# Side-chain swaps in a minibinder against a carboxymuconolactone decarboxylase-like protein

The target is a carboxymuconolactone decarboxylase-like domain-containing protein from Alicyclobacillaceae, possibly a single domain of it: MTIERWWREVNELTKELIQVAAALTAGCASCLEQHVPKAREQGASDADLQEVLLLVRPVKLAATMKIDEFAENLFAQERTLLTVVSQGSGCGCGSGNCCS

The starting design is a 94-residue minibinder: SVFNNLTPAERREALRGIRRTSRRIARTVAEIERRLRRAPESPRKRMVARTLQLARREAGRQAADAANPGISARLVLIAAQFVQTQLEKLRRKV

Folding the sequences together gives this model.
Amino acid sequence: MTIERWWREVNELTKELIQVAAALTAGCASCLEQHVPKAREQGASDADLQEVLLLVRPVKLAATMKIDEFAENLFAQERTLLTVVSQGSGCGCGSGNCCS
Amino acid sequence: SVFNNLTPAERREALRGIRRTSRRIARTVAEIERRLRRAPESPRKRMVARTLQLARREAGRQAADAANPGISARLVLIAAQFVQTQLEKLRRKV
């Protein structure tokens, strides 16, 4: 394996491992059922799949921390049934630019 | 594996990095726990405590992966450094 090949090309195995990571992050079970077998067909070992998972798990932990904090802040603000604030670019957390 | 192309020297260096990062994670978790014990009970306190449990479990999985020569130690190091960064952010809010 040469460094030049690695930098210049994304092969089919790499493409399927990226799809597995995306499915894991998104929580899309049907995507996993599709892409894990495709990754194996392209030569992915069990170690390869475990390496993808080990990279994704900390990201999901961070996402859980952030969404839980965001939800707690909204719960503290909102006591009645209001439909004013929604996810996206519009935010109700303060003046100026907010939300991430 | 696709990601495991380390020489023995590179693996030893990655393992040293993993040990340093693991110690930092443990110190950060301990600091957050001490602050939580002083805080009054609240839904936020319980949520932070749950996050620390999940972080400890993740650190345990990372240690197991580091012990497996079939798993790239460099990737484990990257994952551990990410966890430490997130815990440092949490510490600032507690």

The site is helical. Along it, the target presents acidic D48 and E51, a largely nonpolar stretch from L54 to M65 interrupted by R57, and then acidic D68 and E69. The binder meets this surface with its N-terminal loop, helices 2 and 3, and the loop joining those helices.

All structures and changes in binding described here come from computation, not measurement. Each variant is built on the running best and compared with it, and every swap is in the binder.

## L75Y

L75Y is predicted to diminish binding sharply. In helix 3 of the binder, L75 rests against the target's E51 and L55. Tyrosine may be too bulky there, but the variant has no reliable modelled placement, so the cause is uncertain. The starting design remains the running best.

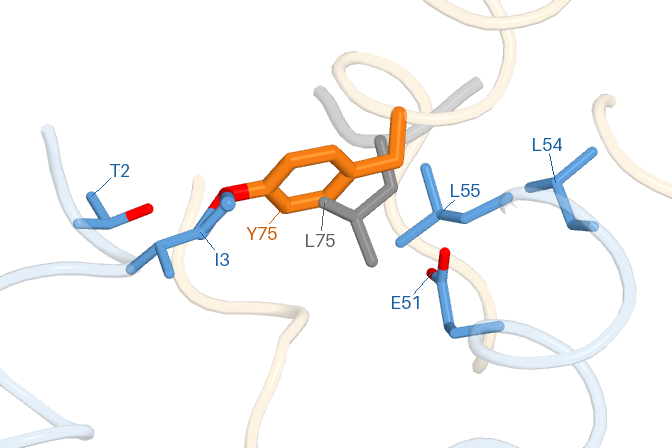
L75Y near the target's E51, L54 and L55, with the old side chain gray, the new one orange and target residues blue. Throughout, dashed lines are the polar contacts of just the one model drawn; the description keeps to bonds found in a majority of the models.

## F3L and L54R

Together, F3L and L54R are predicted to boost binding. In the binder's N-terminal loop, F3 lies against the target's E51, which leucine only grazes. In helix 2, R54 keeps leucine's contact with the target's L61, since arginine has a hydrocarbon stem beneath its charged tip. The binder's I71 also gains the target's Q50, while its V2 loses packing against the target's D48. Neither swap can be credited alone, and both enter the running best.

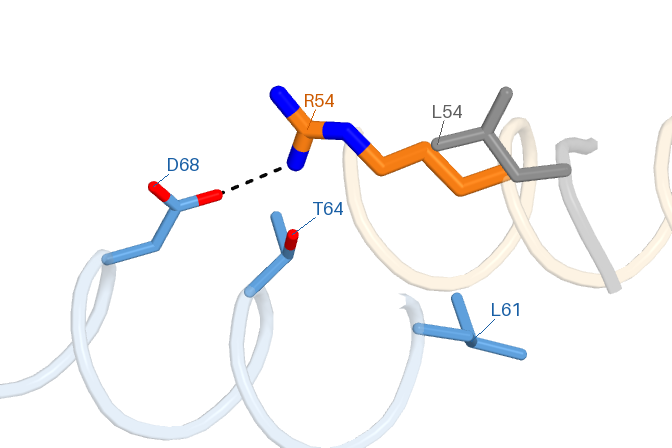
L54R beside the target's L61, T64 and D68.

## E58W

A steep fall in binding is predicted for E58W. The binder's E58, in helix 2, lies against the target's R57 and forms a salt bridge with it. Tryptophan removes that charge and adds a large ring, and either could be responsible. The variant cannot be positioned with confidence and is dropped.

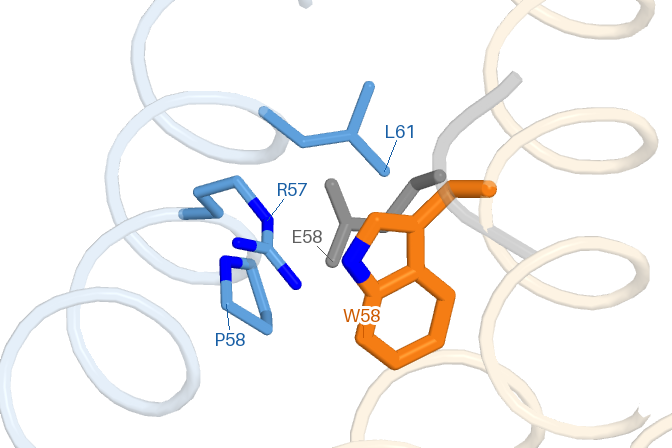
E58W laid onto the earlier design's pose, near the target's R57, P58 and L61.

## R54F

R54F is predicted to diminish binding greatly. Phenylalanine might seem a good partner for the target's L61, which the binder's R54 touches, yet no dependable pose emerges. Leucine and arginine both fit here, so a rigid ring may be the wrong shape. Arginine stays.

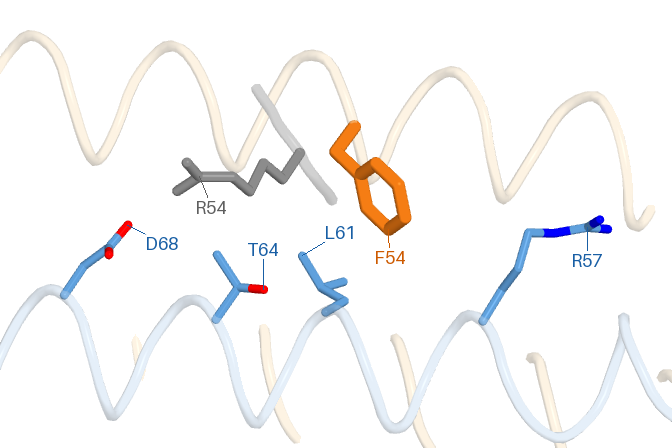
R54F among the target's R57, L61, T64 and D68.

## L6E and G70A

The variant carrying L6E and G70A is predicted to boost binding. Binder position 6 makes no lasting target contact with either side chain, and loop position 70 only brushes the target's A47 and E51 before and after. Alanine could stiffen the loop, but the contacts do not explain the gain. Both swaps are carried forward.

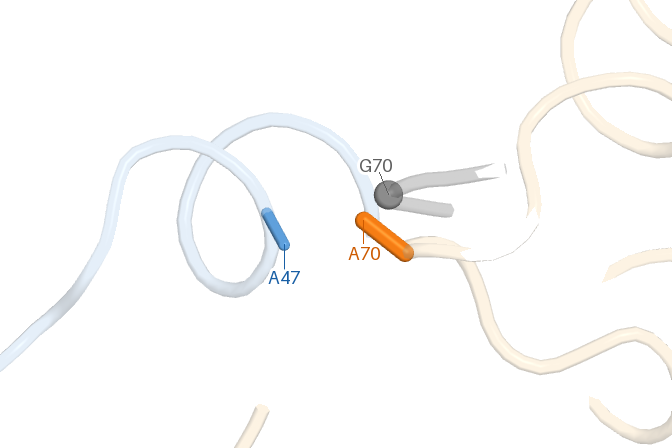
G70A next to the target's A47.

## I71L and L75F

Combining I71L with L75F is predicted to diminish binding. The binder's I71 touches the target's A47, Q50 and E51, whereas leucine, branched differently, keeps only A47. F75 still meets the target's E51 and L55. The binder's D65 loses a hydrogen bond to the target's Q50, although its L3 gains the target's L17 and D48. Poorer loop packing or the added ring could be the cost, and neither swap is kept.

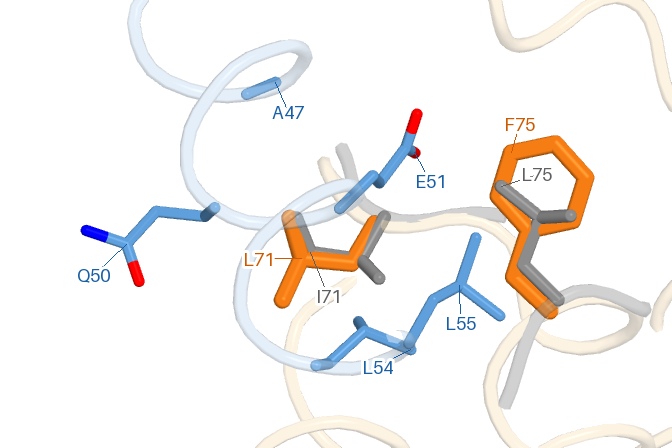
I71L and L75F with the target's A47, Q50, E51, L54 and L55.

## T51N

T51N is predicted to boost binding. Threonine in binder helix 2 simply lies against the target's M65. Asparagine keeps this contact and adds a hydrogen bond to the M65 backbone, plausibly because its amide reaches farther than threonine's hydroxyl.

Neighboring contacts shift too. The binder's R50 forms a salt bridge with the target's D68, and its R54 leaves the target's L61 to sit against T64 and pair with D68. The gain belongs to this one swap, though it may work partly through these shifts. The variant becomes the running best.

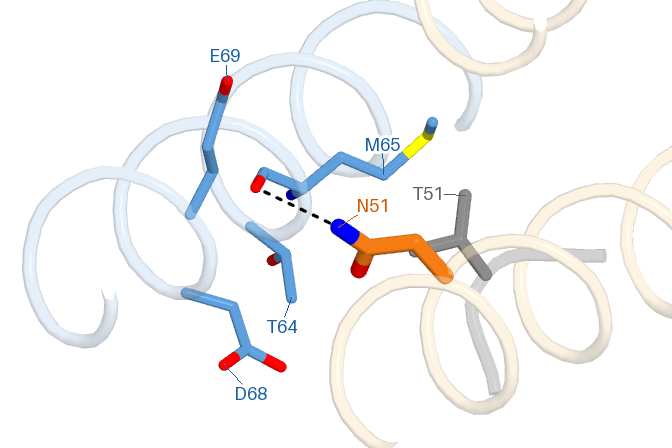
T51N near the target's T64, M65, D68 and E69.

## L75S

L75S leaves predicted binding essentially unchanged. Serine still touches the target's E51 and L55, and its hydroxyl bonds to E51. Meanwhile the binder's S1 and I71 lose their contacts with that glutamate, so gains and losses may cancel. The position evidently tolerates a small polar residue, but the running best keeps leucine.

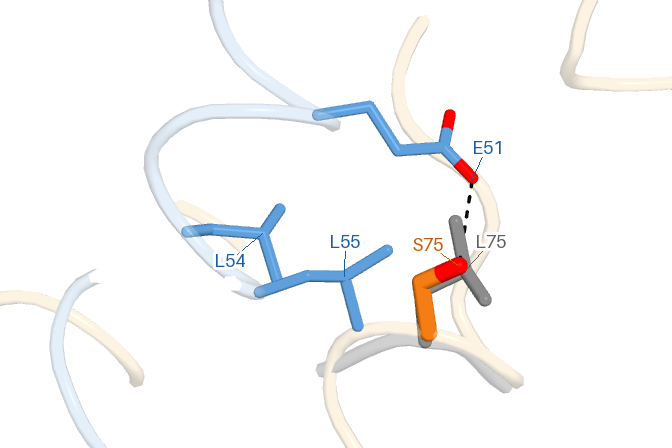
L75S with the target's E51, L54 and L55.

## R44D and E58R

R44D with E58R, a double charge reversal in helix 2, is predicted to diminish binding severely. The binder's R44 hydrogen bonds to the target's N73, whereas aspartate merely skims the target's acidic E72. The new R58 still touches the target's R57 and L61, but puts a positive charge where a salt bridge had been. The binder's D65 loses its bridge to R57 too. Repulsion is a likely contributor, though the swaps cannot be separated. Both are discarded.

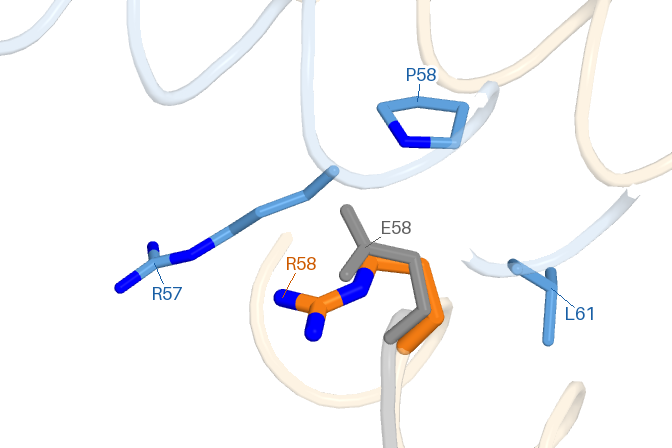
E58R beside the target's R57, P58 and L61.

## R54K and L90N

Binding is predicted to diminish with R54K and L90N. Lysine preserves the salt bridge to the target's D68 but lies against L61 instead of T64. In helix 3, polar N90 largely gives up leucine's contact with the target's M65. The binder's R44, R50 and N51 also lose their polar links to the target. Keeping the charge at position 54 is not enough to sustain this pair, which is set aside.

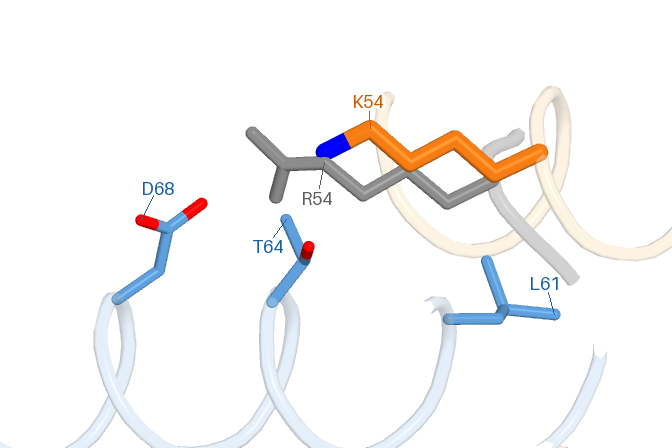
R54K near the target's L61, T64 and D68.

## P43Y and E58Q

P43Y plus E58Q is predicted to diminish binding. Tyrosine in helix 2 settles against the target's E72, which proline hardly reaches. Glutamine keeps contact with the target's R57 and L61 but trades the salt bridge for a hydrogen bond to the R57 backbone. The binder's R44 moves from the target's N73 to E72, and its N51 loses the bond to the target's M65. These losses may outweigh the new contacts, and the running best stands.

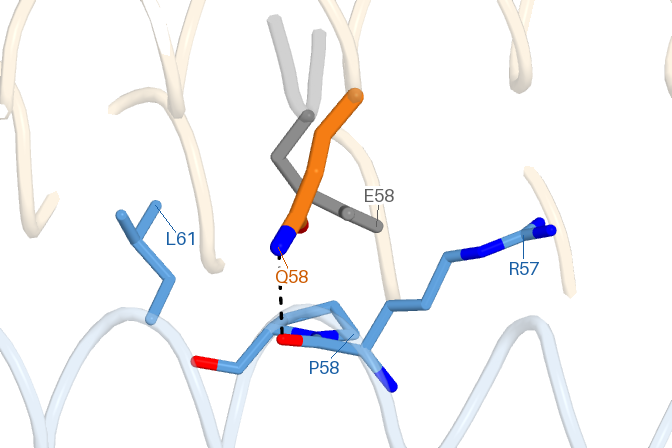
E58Q with the target's R57, P58 and L61.

## F82V

F82V makes little difference to predicted binding. The binder's F82, in helix 3, covers the target's P58, V59 and A62, while valine reaches only P58. New packing between the binder's A79 and the target's L54 may compensate. A broad contact need not be an essential one, although phenylalanine is retained.

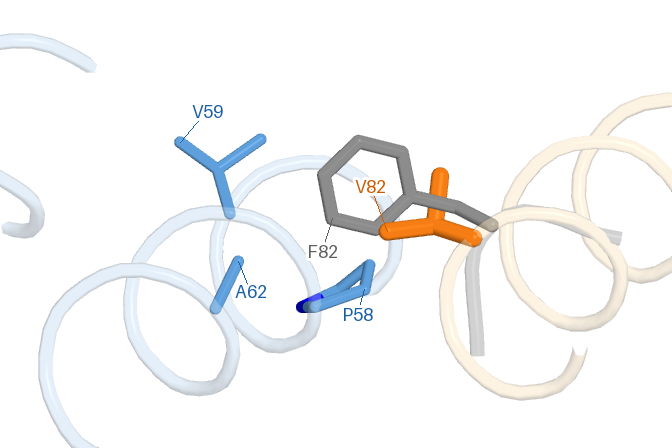
F82V facing the target's P58, V59 and A62.

## Q62I and L75S

With Q62I and L75S, predicted binding holds about level. Binder position 62 is peripheral: glutamine grazes the target's R57 and P58, and isoleucine grazes its L54. S75 again takes over from S1 in bonding to the target's E51. The binder's E58 loses its salt bridge to the target's R57 without evident net cost, so that bridge alone may not explain the preference for glutamate. Neither swap is adopted.

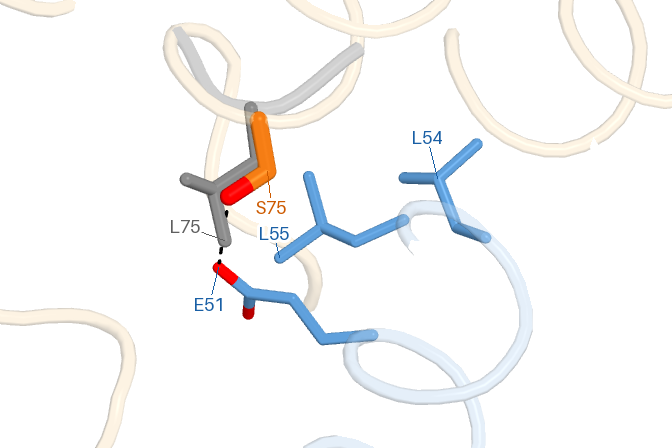
L75S beside the target's E51, L54 and L55.

## L3Y and R61N

L3Y and R61N are predicted to have no appreciable effect on binding. The binder's L3 lies against the target's E51 and V52, while tyrosine only brushes E51. In helix 2, N61 keeps contact with the target's R57 and removes a like-charge pairing, and the binder's D65 regains its hydrogen bond to the target's Q50. Lost packing may offset these benefits. The running best is unchanged.

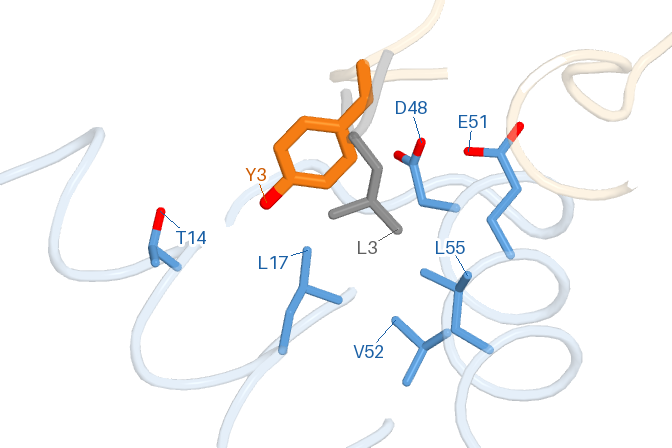
L3Y near the target's L17, D48, E51, V52 and L55.

## R61Y and I71V

Predicted binding is also much the same with R61Y and I71V. Tyrosine lies against the target's R57 without arginine's repulsion, while the shorter valine exchanges the target's A47 and E51 for Q50. Once more, removing the like charge brings no net gain within a pair, and both swaps are left behind.

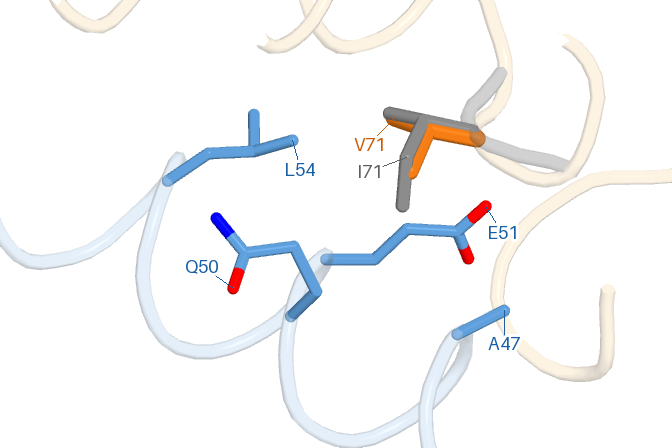
I71V with the target's A47, Q50, E51 and L54.

## N51L and R54Y

N51L with R54Y is predicted to diminish binding markedly. Leucine touches the target's T64 and M65, but its side chain cannot hydrogen bond to their backbone. Tyrosine meets the target's L61 and gives up the salt bridge to D68. The binder's R44, R50 and E58 lose polar contacts as well. Added nonpolar packing appears to be a poor substitute for this network, and the variant is rejected.

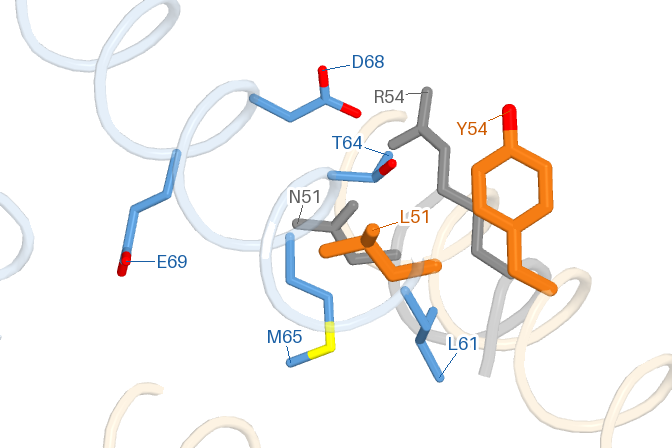
N51L and R54Y among the target's L61, T64, M65, D68 and E69.

## L75W

L75W is predicted to diminish binding. Tryptophan touches the target's E51 and L55 as leucine does, but the binder's S1, V2 and L3 lose contacts with the target's E51, D48 and V52, respectively. The large ring may crowd the N-terminal loop, though size alone does not explain why tyrosine fares worse in the starting design. Leucine stays.

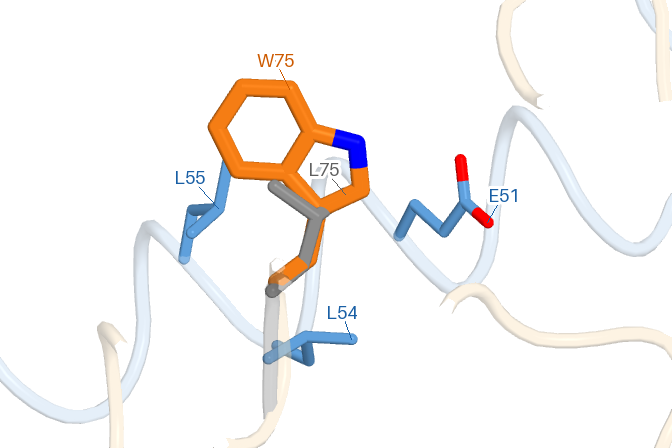
L75W against the target's E51, L54 and L55.

## D65Y and A79R

The pairing of D65Y and A79R is predicted to diminish binding. Tyrosine in helix 2 keeps aspartate's contact with the target's L54 but cannot form its salt bridge to R57. In helix 3, arginine reaches the target's L54 and P58, which alanine scarcely touches, while the binder's L75 loses the target's L55. Lost charge pairing or crowding could be responsible. Neither swap is kept.

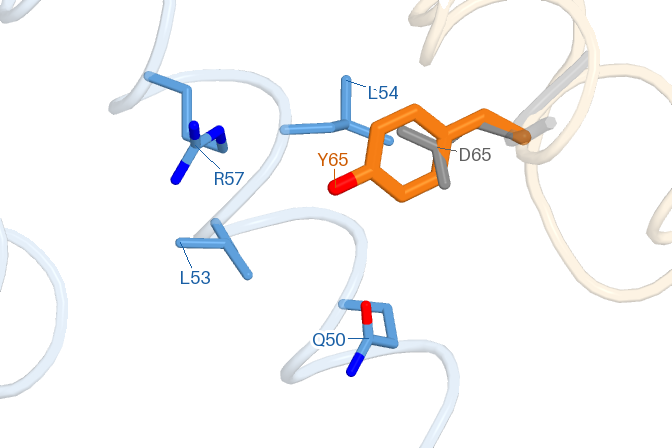
D65Y near the target's Q50, L53, L54 and R57.

## S1N and L75R

S1N together with L75R is predicted to diminish binding. The binder's first residue switches its hydrogen bonding from the target's E51 to S45. R75 forms a salt bridge with the target's E51 but no longer touches L55, and the binder's V2 and L3 rearrange. The new bridge may not repay the lost packing, and the running best remains as it was.

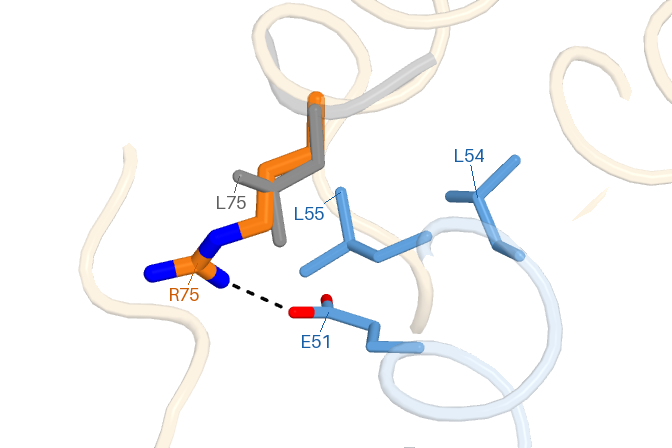
L75R beside the target's E51, L54 and L55.

## The final design

The best design overall comes from the T51N variant and carries F3L, L6E, T51N, L54R and G70A. Its interface is modelled with confidence, and it is predicted to bind far better than the starting design.

Its sequence is: SVLNNETPAERREALRGIRRTSRRIARTVAEIERRLRRAPESPRKRMVARNLQRARREAGRQAADAANPAISARLVLIAAQFVQTQLEKLRRKV

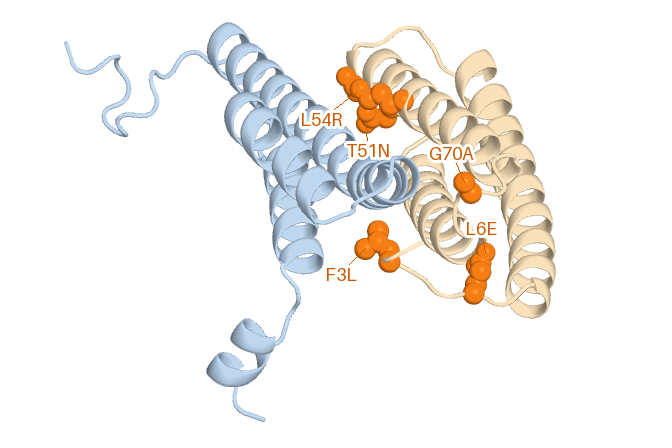
The whole final complex, with the target pale blue, the binder pale orange and side chains that differ from the start as orange spheres.

## What this target wants from a binder

Around the target's M65 and D68, the predictions favor polar side chains on helix 2. Asparagine at binder position 51, the only gain traced to a single swap, bonds to the M65 backbone. The binder's R50 and R54 pair with the target's D68, its R44 reaches N73, and its L90 covers M65. Aromatic rings at position 54 are best avoided.

Opposite the target's R57, the predictions favor keeping the binder's E58 and D65. Every variant replacing either loses ground, although only E58W is tested alone.

Against the target's E51 and L55, binder position 75 suits leucine or serine, while variants with an aromatic residue or arginine there all have weaker predicted binding. Binder position 82 accepts a smaller nonpolar side chain, and positions 3, 61 and 62 appear permissive in paired swaps. Overall, the predictions favor matched charges and well-placed hydrogen bonds over added bulk.